# Reading a two-helix interface on ribosomal protein uS17

The target is small ribosomal subunit protein uS17, from the Patescibacteria group.

Target sequence: MTTTNSSKRTDVRRSLIGTVTSNAMAKTIVVRVERMVQHPKYGKTYMVSKKYKAHDAEGKARLGDVVEIQETRPLSADKRWRYIKTITENK

Binder sequence at the start, the first working design: SPEDRAIERVNRAADRVERIVELIRESEDDPDADDEIIRLLRDLLRDIRRLMRRANPEDRADLRVLRNAARLLLEYMEERRRERREQQ

Computed backbone of the complex, before any changes:
């Protein structure tokens, strides 16, 4: 039962899955997230990518890892996401 | 920072592709929209080509996908406008 948390449904934070393309900055990763956009006539899809800066406080994410990031309050002017976990390590 | 601005520009181009696809779908019954959508696609292609000239290799590859998508959408819209004008 989730009645105690019903007042917080407006705070649903989005999660994204993507690949780490940069971890050179302190406690900051850049994650590339791909999504499909469908062509209006042929049903054909296009793979479009966007990049997100995410906070990685413990420095756990490595370049090439597939990670989960979650929307959060802005930590800086350009960071509205934080690292949650690594799904697939790049070895 | 310059890297942050590059990220924003590529992300905005991706958003513009997605929004234009929505506009195309919303306007199937509105031939008056065709000229504006074609203009938006031509502007988007010009902007993407400009961004590609100074982009790092990873961003250029991402922009190339967007450019190719925009070119196919423009081709479709030019055909749609042509067919609608011929039925006048």
């Amino acid at each position: 039962m989730t009645t105690t948390n019903s007042s917080k449904r407006t705070d649903v934070r989005r999660s994204l899955i993507g690949t780490v393309t940069s971890n050179a900055m302190a406690k900051t990763i850049v994650v590339r997230v791909e999504r499909m956009v469908q062509h209006p006539k042929y049903g054909k899809t296009y793979m479009v990518s966007k990049k997100y800066k995410a906070h990685d406080a413990e420095g756990k994410a490595r370049l090439g890892d597939v990670v989960e990031i979650q929307e959060t309050r802005p930590l800086s002017a350009d960071k509205r996401w934080r690292y949650i976990k690594t799904i697939t390590e790049n070895k | 920072s310059p890297e942050d601005r590059a990220i924003e520009r590529v992300n905005r181009a991706a958003d513009r592709v997605e929004r234009i696809v929505e506009l195309i779908r919303e306007s199937e019954d509105d031939p008056d929209a065709d000229d504006e959508i074609i203009r938006l696609l031509r502007d988007l292609l010009r902007d993407i080509r400009r961004l590609m000239r100074r982009a790092n290799p990873e961003d250029r590859a991402d922009l190339r996908v967007l450019r190719n998508a925009a070119r196919l959408l423009l081709e479709y819209m030019e055909e749609r406008r042509r067919e609608r004008r011929e039925q006048q």

No laboratory measurements stand behind what follows; the structures and the binding effects alike are computational predictions.

## The strand face: Arg32, Lys50 and Lys51

Position 62 of the binder lies on helix 3 and holds an aspartate. What does Asp62→Met do? The mutant is predicted to bind worse, so the working design keeps Asp62. There, the aspartate forms a salt bridge with target Arg32. Methionine has no charge to offer that arginine, which probably accounts for the loss, though the model doesn't settle on a placement for the new side chain.

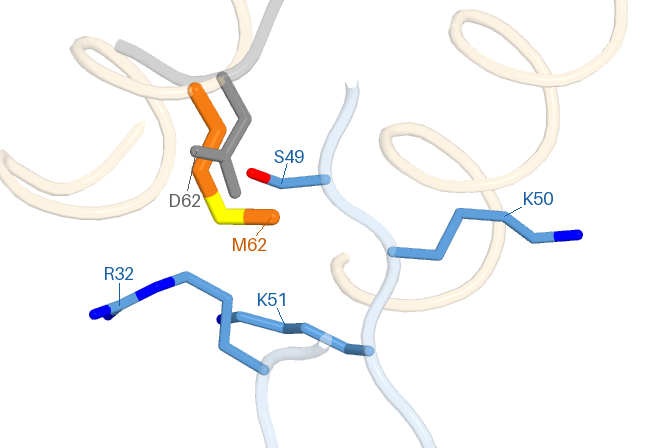
Asp62→Met in close-up, with the old side chain gray, the new one orange and target residues Arg32, Ser49, Lys50 and Lys51 blue. In every panel, a dashed line is a polar contact in that particular model; the text counts only contacts that most of the models share.

On helix 1, the binder has an asparagine at position 11. How does Asn11→Ala fare? It is much less likely to bind, by the model, and the mutation is dropped. Asn11 lies against target Lys50, and its side chain hydrogen-bonds to the backbone of target Lys51. Alanine's side chain cannot make that hydrogen bond, a likely reason for the drop. Where Ala11 would sit is left uncertain.

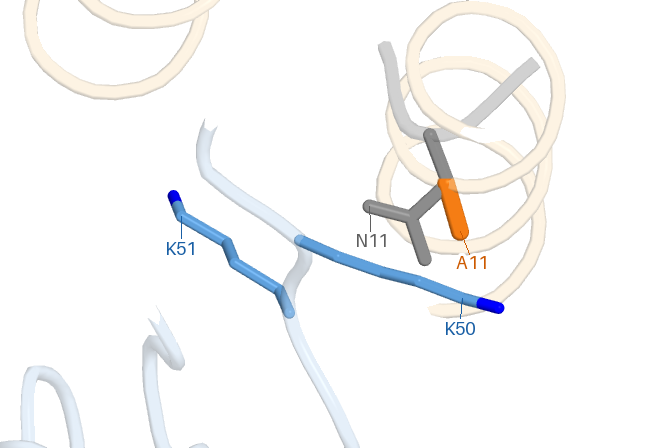
Asn11→Ala in close-up, with target residues Lys50 and Lys51.

Back on helix 3, what if the glutamate at position 58 is cut short, Glu58→Ala? This is expected to be a weaker binder, and Glu58 stays. The glutamate forms salt bridges with target Arg32 and Lys51 and also rests against target Thr21. Alanine is neutral, so the loss of charge is a reasonable suspect. No dependable contacts can be read for the mutant.

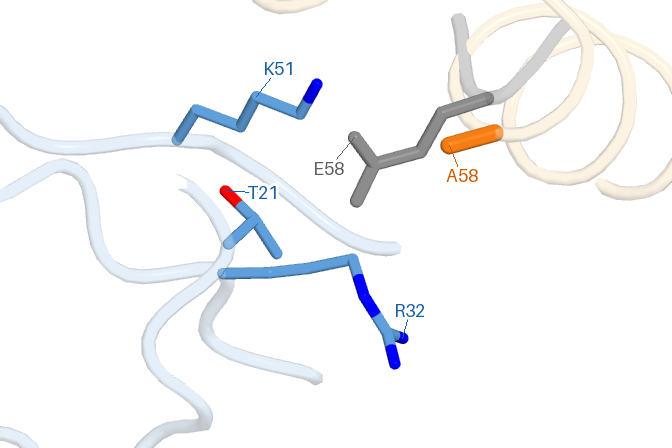
Glu58→Ala in close-up, with target residues Thr21, Arg32 and Lys51.

Would a polar replacement at the same position do better, as in Glu58→Asn? By the model, this mutant is much less likely to bind than the working design, which again stands. Asparagine is polar but carries no charge, so it can't replace the salt bridges to target Arg32 and Lys51. That fits the alanine result, although here too the predicted placement is too unsure to show what the new residue touches.

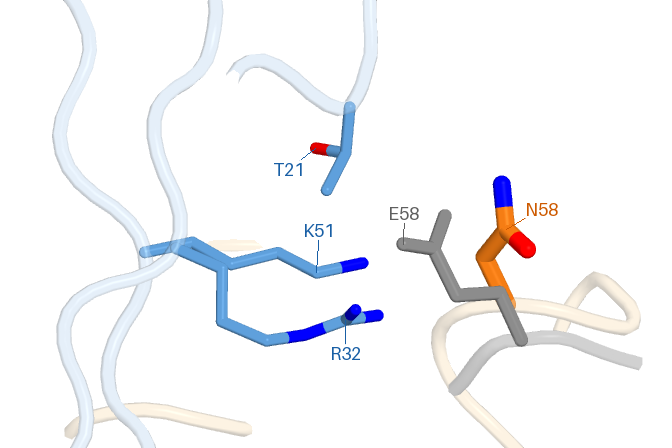
Glu58→Asn in close-up, with target residues Thr21, Arg32 and Lys51.

The next residue along helix 3 is an aspartate. What follows from Asp59→Leu? The mutant is predicted to bind worse, and the aspartate is retained. Asp59 pairs with target Lys51 in a salt bridge. Leucine brings greasy surface but no negative charge, which probably suits a lysine poorly. The model gives no firm position for Leu59.

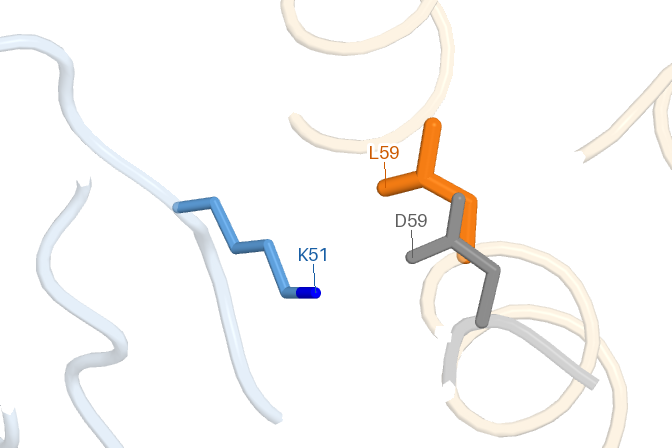
Asp59→Leu in close-up, with target residue Lys51.

## Val48, Met47 and the approach to the loop

Leu66, on helix 3, is a nonpolar residue. Can a larger, aromatic one take its place, Leu66→Phe? It is expected to be a weaker binder, and the working design is unchanged. Leu66 packs against target Val48. Phenylalanine is also nonpolar, so the trouble may be its size or shape, but without a trustworthy pose for the mutant this remains a guess.

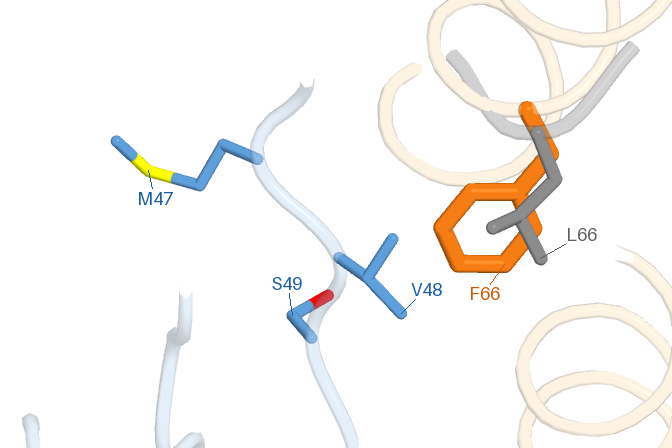
Leu66→Phe in close-up, with target residues Met47, Val48 and Ser49.

Just before it sits Val65. What does one extra carbon do there, in Val65→Leu? The model rates this mutant less likely to bind, so valine remains. Yet Val65 has only a faint contact with target Met47, and the leucine's own position is unresolved. The contacts don't explain the result.

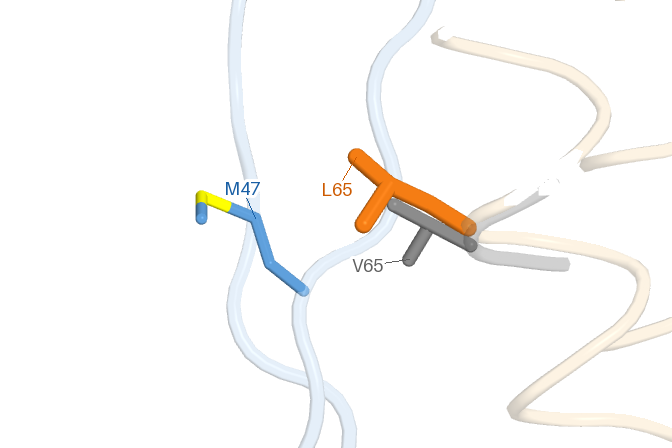
Val65→Leu in close-up, with target residue Met47.

Near the far end of the helix 1 contacts, the binder carries an arginine. What does Arg25→Leu change? Almost nothing: it is predicted to bind about as well as the working design, which is kept. The arginine's side chain hydrogen-bonds to the backbone of target Gln38; the leucine gives that up and packs on target Pro40 instead. A polar contact traded for a nonpolar one may roughly balance.

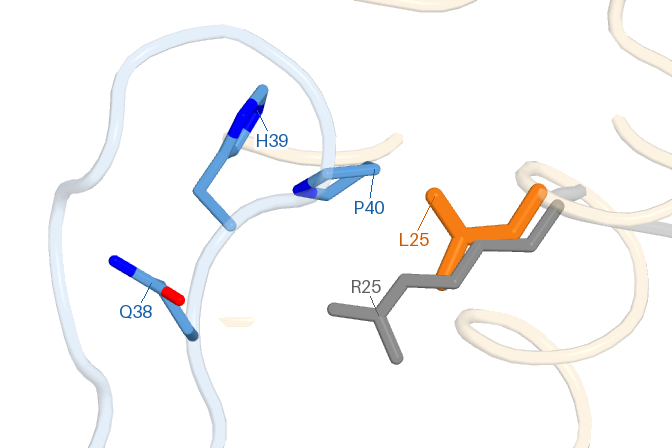
Arg25→Leu in close-up, with target residues Gln38, His39 and Pro40.

Position 65 returns, this time with a polar side chain. How does Val65→Gln compare? It is expected to bind about equally well, and the working design keeps its valine. Both residues make the same marginal contact with target Met47, consistent with a small effect. Since glutamine is also longer than valine, added length alone doesn't account for the poorer result with leucine.

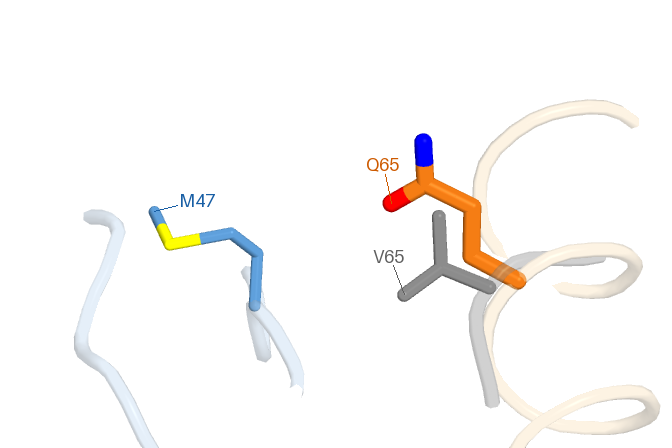
Val65→Gln in close-up, with target residue Met47.

## Two positions at a time

Now two helix 3 residues change together: Asp59→Trp and Leu72→Trp. What does the pair do? It is predicted to bind much worse, and neither mutation is carried forward. The working design has Asp59 in a salt bridge with target Lys51 and Leu72 packed on target Tyr46. Losing the charge at 59 may contribute, as it may with leucine there, but the share owed to each tryptophan can't be separated. Neither has a clear predicted resting place.

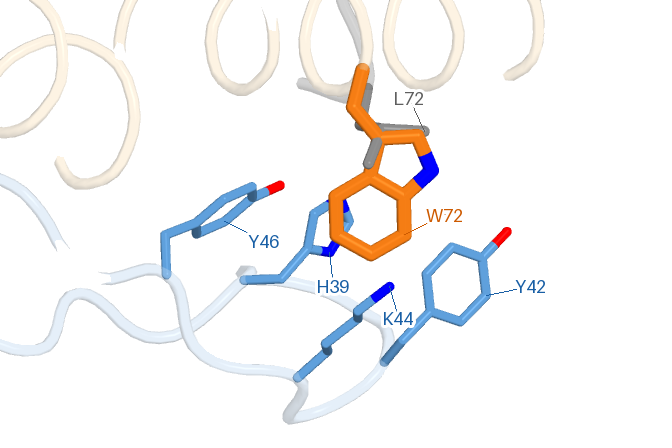
Leu72→Trp in close-up, with target residues His39, Tyr42, Lys44 and Tyr46.

Another pair spans both helices: Ile7→Arg on helix 1 and Glu58→Gln on helix 3. Does the interface accept it? By the model it is far less likely to bind, and both original residues stay. Ile7 packs on target Val30, Lys51 and Lys53, while Glu58 bridges target Arg32 and Lys51. The pair adds a positive charge near lysines and removes a negative one, a plausible double penalty, though the round can't divide the blame. The mutant's contacts can't be read with confidence.

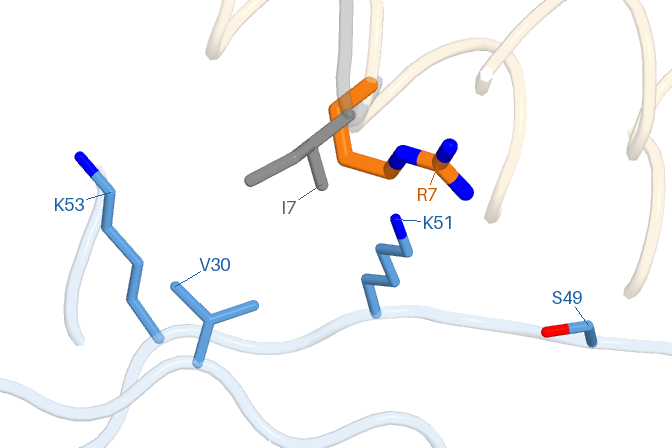
Ile7→Arg in close-up, with target residues Val30, Ser49, Lys51 and Lys53.

What if positions 59 and 72 change again, now as Asp59→Ala with Leu72→Phe? This pair is expected to be a much weaker binder, and the working design stands. Once more the salt bridge to target Lys51 loses its acidic partner, while the leucine facing target Tyr46 becomes aromatic. The missing charge is a fair suspicion; the effect of phenylalanine at 72 stays unknown, as the model commits to no pose for either residue.

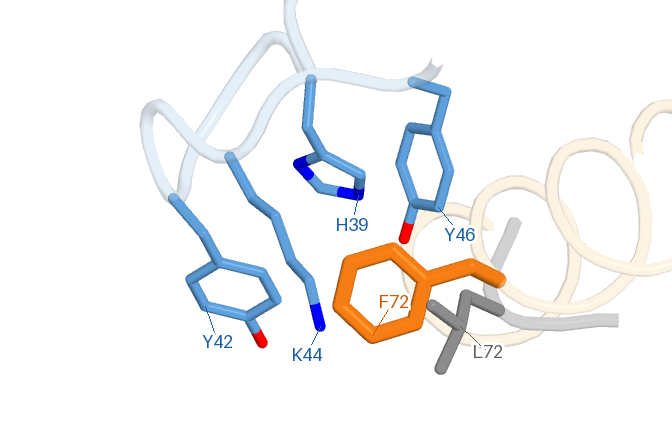
Leu72→Phe in close-up, with target residues His39, Tyr42, Lys44 and Tyr46.

Consider Ile24→Asn on helix 1 together with Asp62→Tyr on helix 3. Which way does this pair go? It is predicted to bind much worse, so both are left out. Ile24 packs on target Pro40, and Asp62 has its salt bridge with target Arg32. The pair gives up a nonpolar side chain at one site and a negative charge at the other; either loss could matter. The new side chains have no reliable placement.

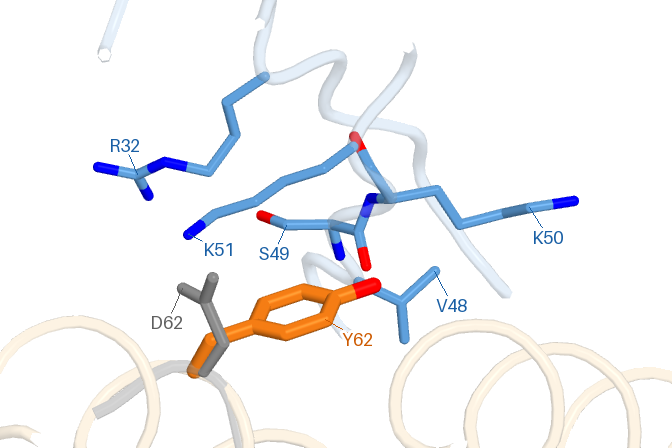
Asp62→Tyr in close-up, with the variant laid onto the earlier design's pose and target residues Arg32, Val48, Ser49, Lys50 and Lys51.

## Between the strands and the Pro40–Tyr42 loop

Val17 lies midway along helix 1. What does Val17→Leu do? It is more likely to bind, by the model, and leucine enters the working design. Val17 has no steady contact with the target, and Leu17 only grazes target Val48. Meanwhile, binder Ile7 loses its packing on target Lys53, and binder Tyr76 loses its packing on target Pro40. The listed contacts therefore don't explain the gain.

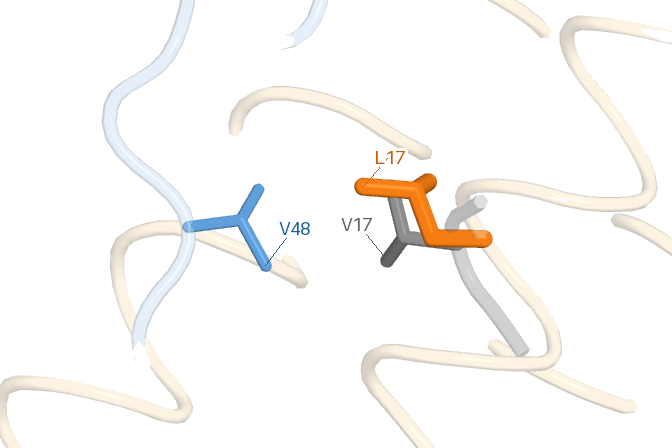
Val17→Leu in close-up, with target residue Val48.

Tyr76 is an aromatic residue toward the end of helix 3. Can a smaller polar one stand in, Tyr76→Gln? The mutant is expected to be a much weaker binder, and tyrosine remains. Tyr76 packs on target His39, Lys41 and Tyr42; Gln76 keeps His39 and Tyr42, and adds a hydrogen bond to His39, but loses Lys41. Elsewhere, binder Val21 gains target Pro40 and Glu58 gains packing on Lys51, while Leu73 loses Pro40. The loss of a broad aromatic ring probably outweighs the added hydrogen bond.

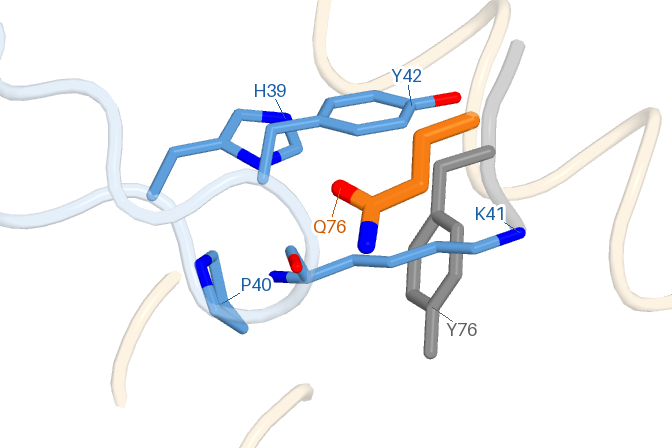
Tyr76→Gln in close-up, with target residues His39, Pro40, Lys41 and Tyr42.

Also on helix 3, Asn68 makes no steady contact with the target. What does Asn68→Ala do? It is predicted to bind better, and the mutation joins Leu17 in the working design. Ala68 makes a slight contact with target Tyr46. A small nonpolar residue may suit that aromatic neighbor, but so light a touch is thin evidence for the cause.

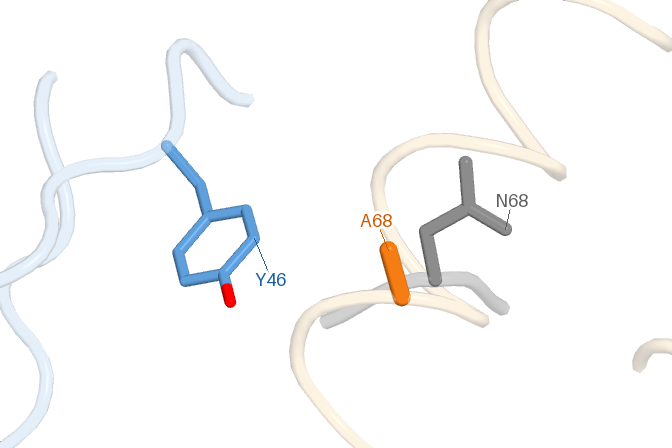
Asn68→Ala in close-up, with target residue Tyr46.

Position 24 comes up again, alone this time. Is Ile24→Met, one nonpolar residue for another, a fair exchange? By the model, it is much less likely to bind, and isoleucine stays. Both side chains pack on target Pro40, and binder Leu72 even gains packing on target Tyr46 in the mutant. Nothing in these contacts accounts for so large a drop.

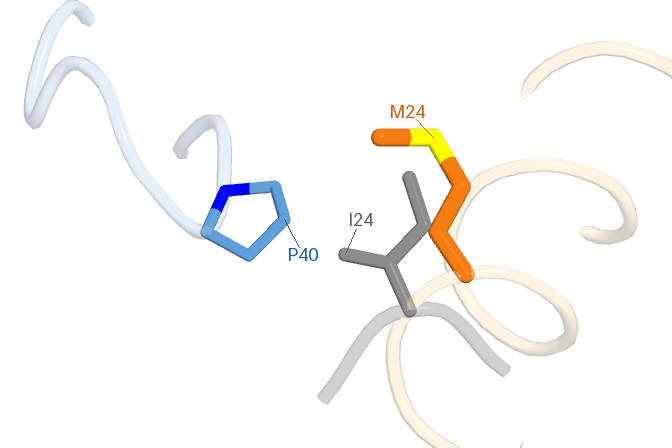
Ile24→Met in close-up, with target residue Pro40.

Finally, Ile7→Met on helix 1 is combined with Glu75→Arg on helix 3. What comes of the two together? They are expected to give a stronger binder, and both enter the working design. Met7 packs on target Lys51 just as Ile7 does, and position 75 has no steady target contact before or after. The contacts don't reveal the source of the gain, and neither mutation can claim it alone.

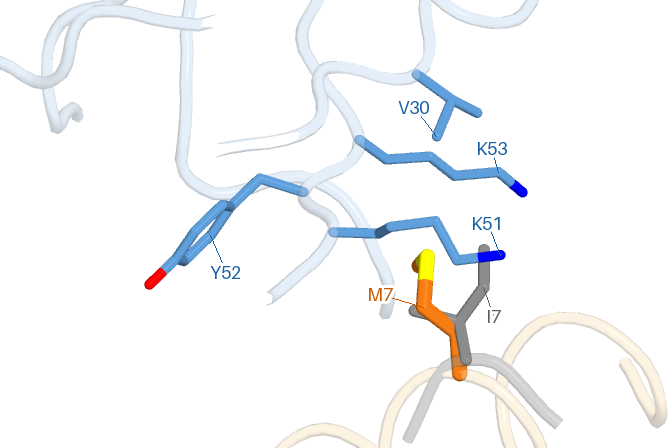
Ile7→Met in close-up, with target residues Val30, Lys51, Tyr52 and Lys53.

## The finished interface

The design from that round is the overall best. It differs from the start by Ile7→Met, Val17→Leu, Asn68→Ala and Glu75→Arg, and is predicted to bind much better than the start, with a confidently modelled interface.

Final binder sequence: SPEDRAMERVNRAADRLERIVELIRESEDDPDADDEIIRLLRDLLRDIRRLMRRANPEDRADLRVLRAAARLLLRYMEERRRERREQQ

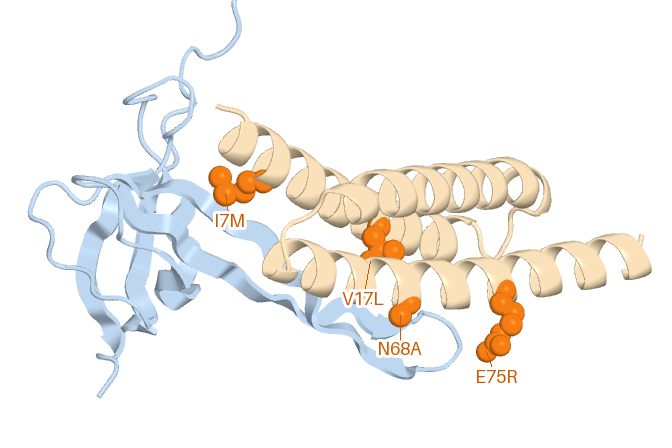
The whole final complex, with the target pale blue, the binder pale orange and the side chains that differ from the start as orange spheres.

## What this target wants from a binder

The predictions favor acidic side chains opposite the target's basic strand residues. In the final model, binder Glu58 and Asp62 pair with target Arg32, Glu58 and Asp59 with Lys51, Asp15 with Lys50, Glu18 with Arg35, and Asp4 with Lys53. Neutral replacements at 58, 59 and 62 are all predicted to do worse, alone or in pairs; positions 4, 15 and 18 are untested. Asn11 is best kept for its side-chain hydrogen bond to the backbone of Lys51.

Around the loop, the predictions favor an aromatic residue at 76, where tyrosine meets target His39, Lys41 and Tyr42. Isoleucine is preferred to methionine at 24, and leucine to phenylalanine at 66, so being nonpolar is not enough at either site. Position 25 accepts arginine or leucine about equally. Position 65 tolerates valine or glutamine, but leucine looks worse.

Leucine at 17 and alanine at 68 are each favored on their own, despite only light contact with the target. Methionine at 7 and arginine at 75 are favored only as a pair. Arginine at 7 and aromatic residues at 72 appear only in poor combinations, so caution is sensible there, but no firm rule follows. Above all, the predictions advise against giving up negative charge beside Arg32 and Lys51, or the tyrosine at the loop.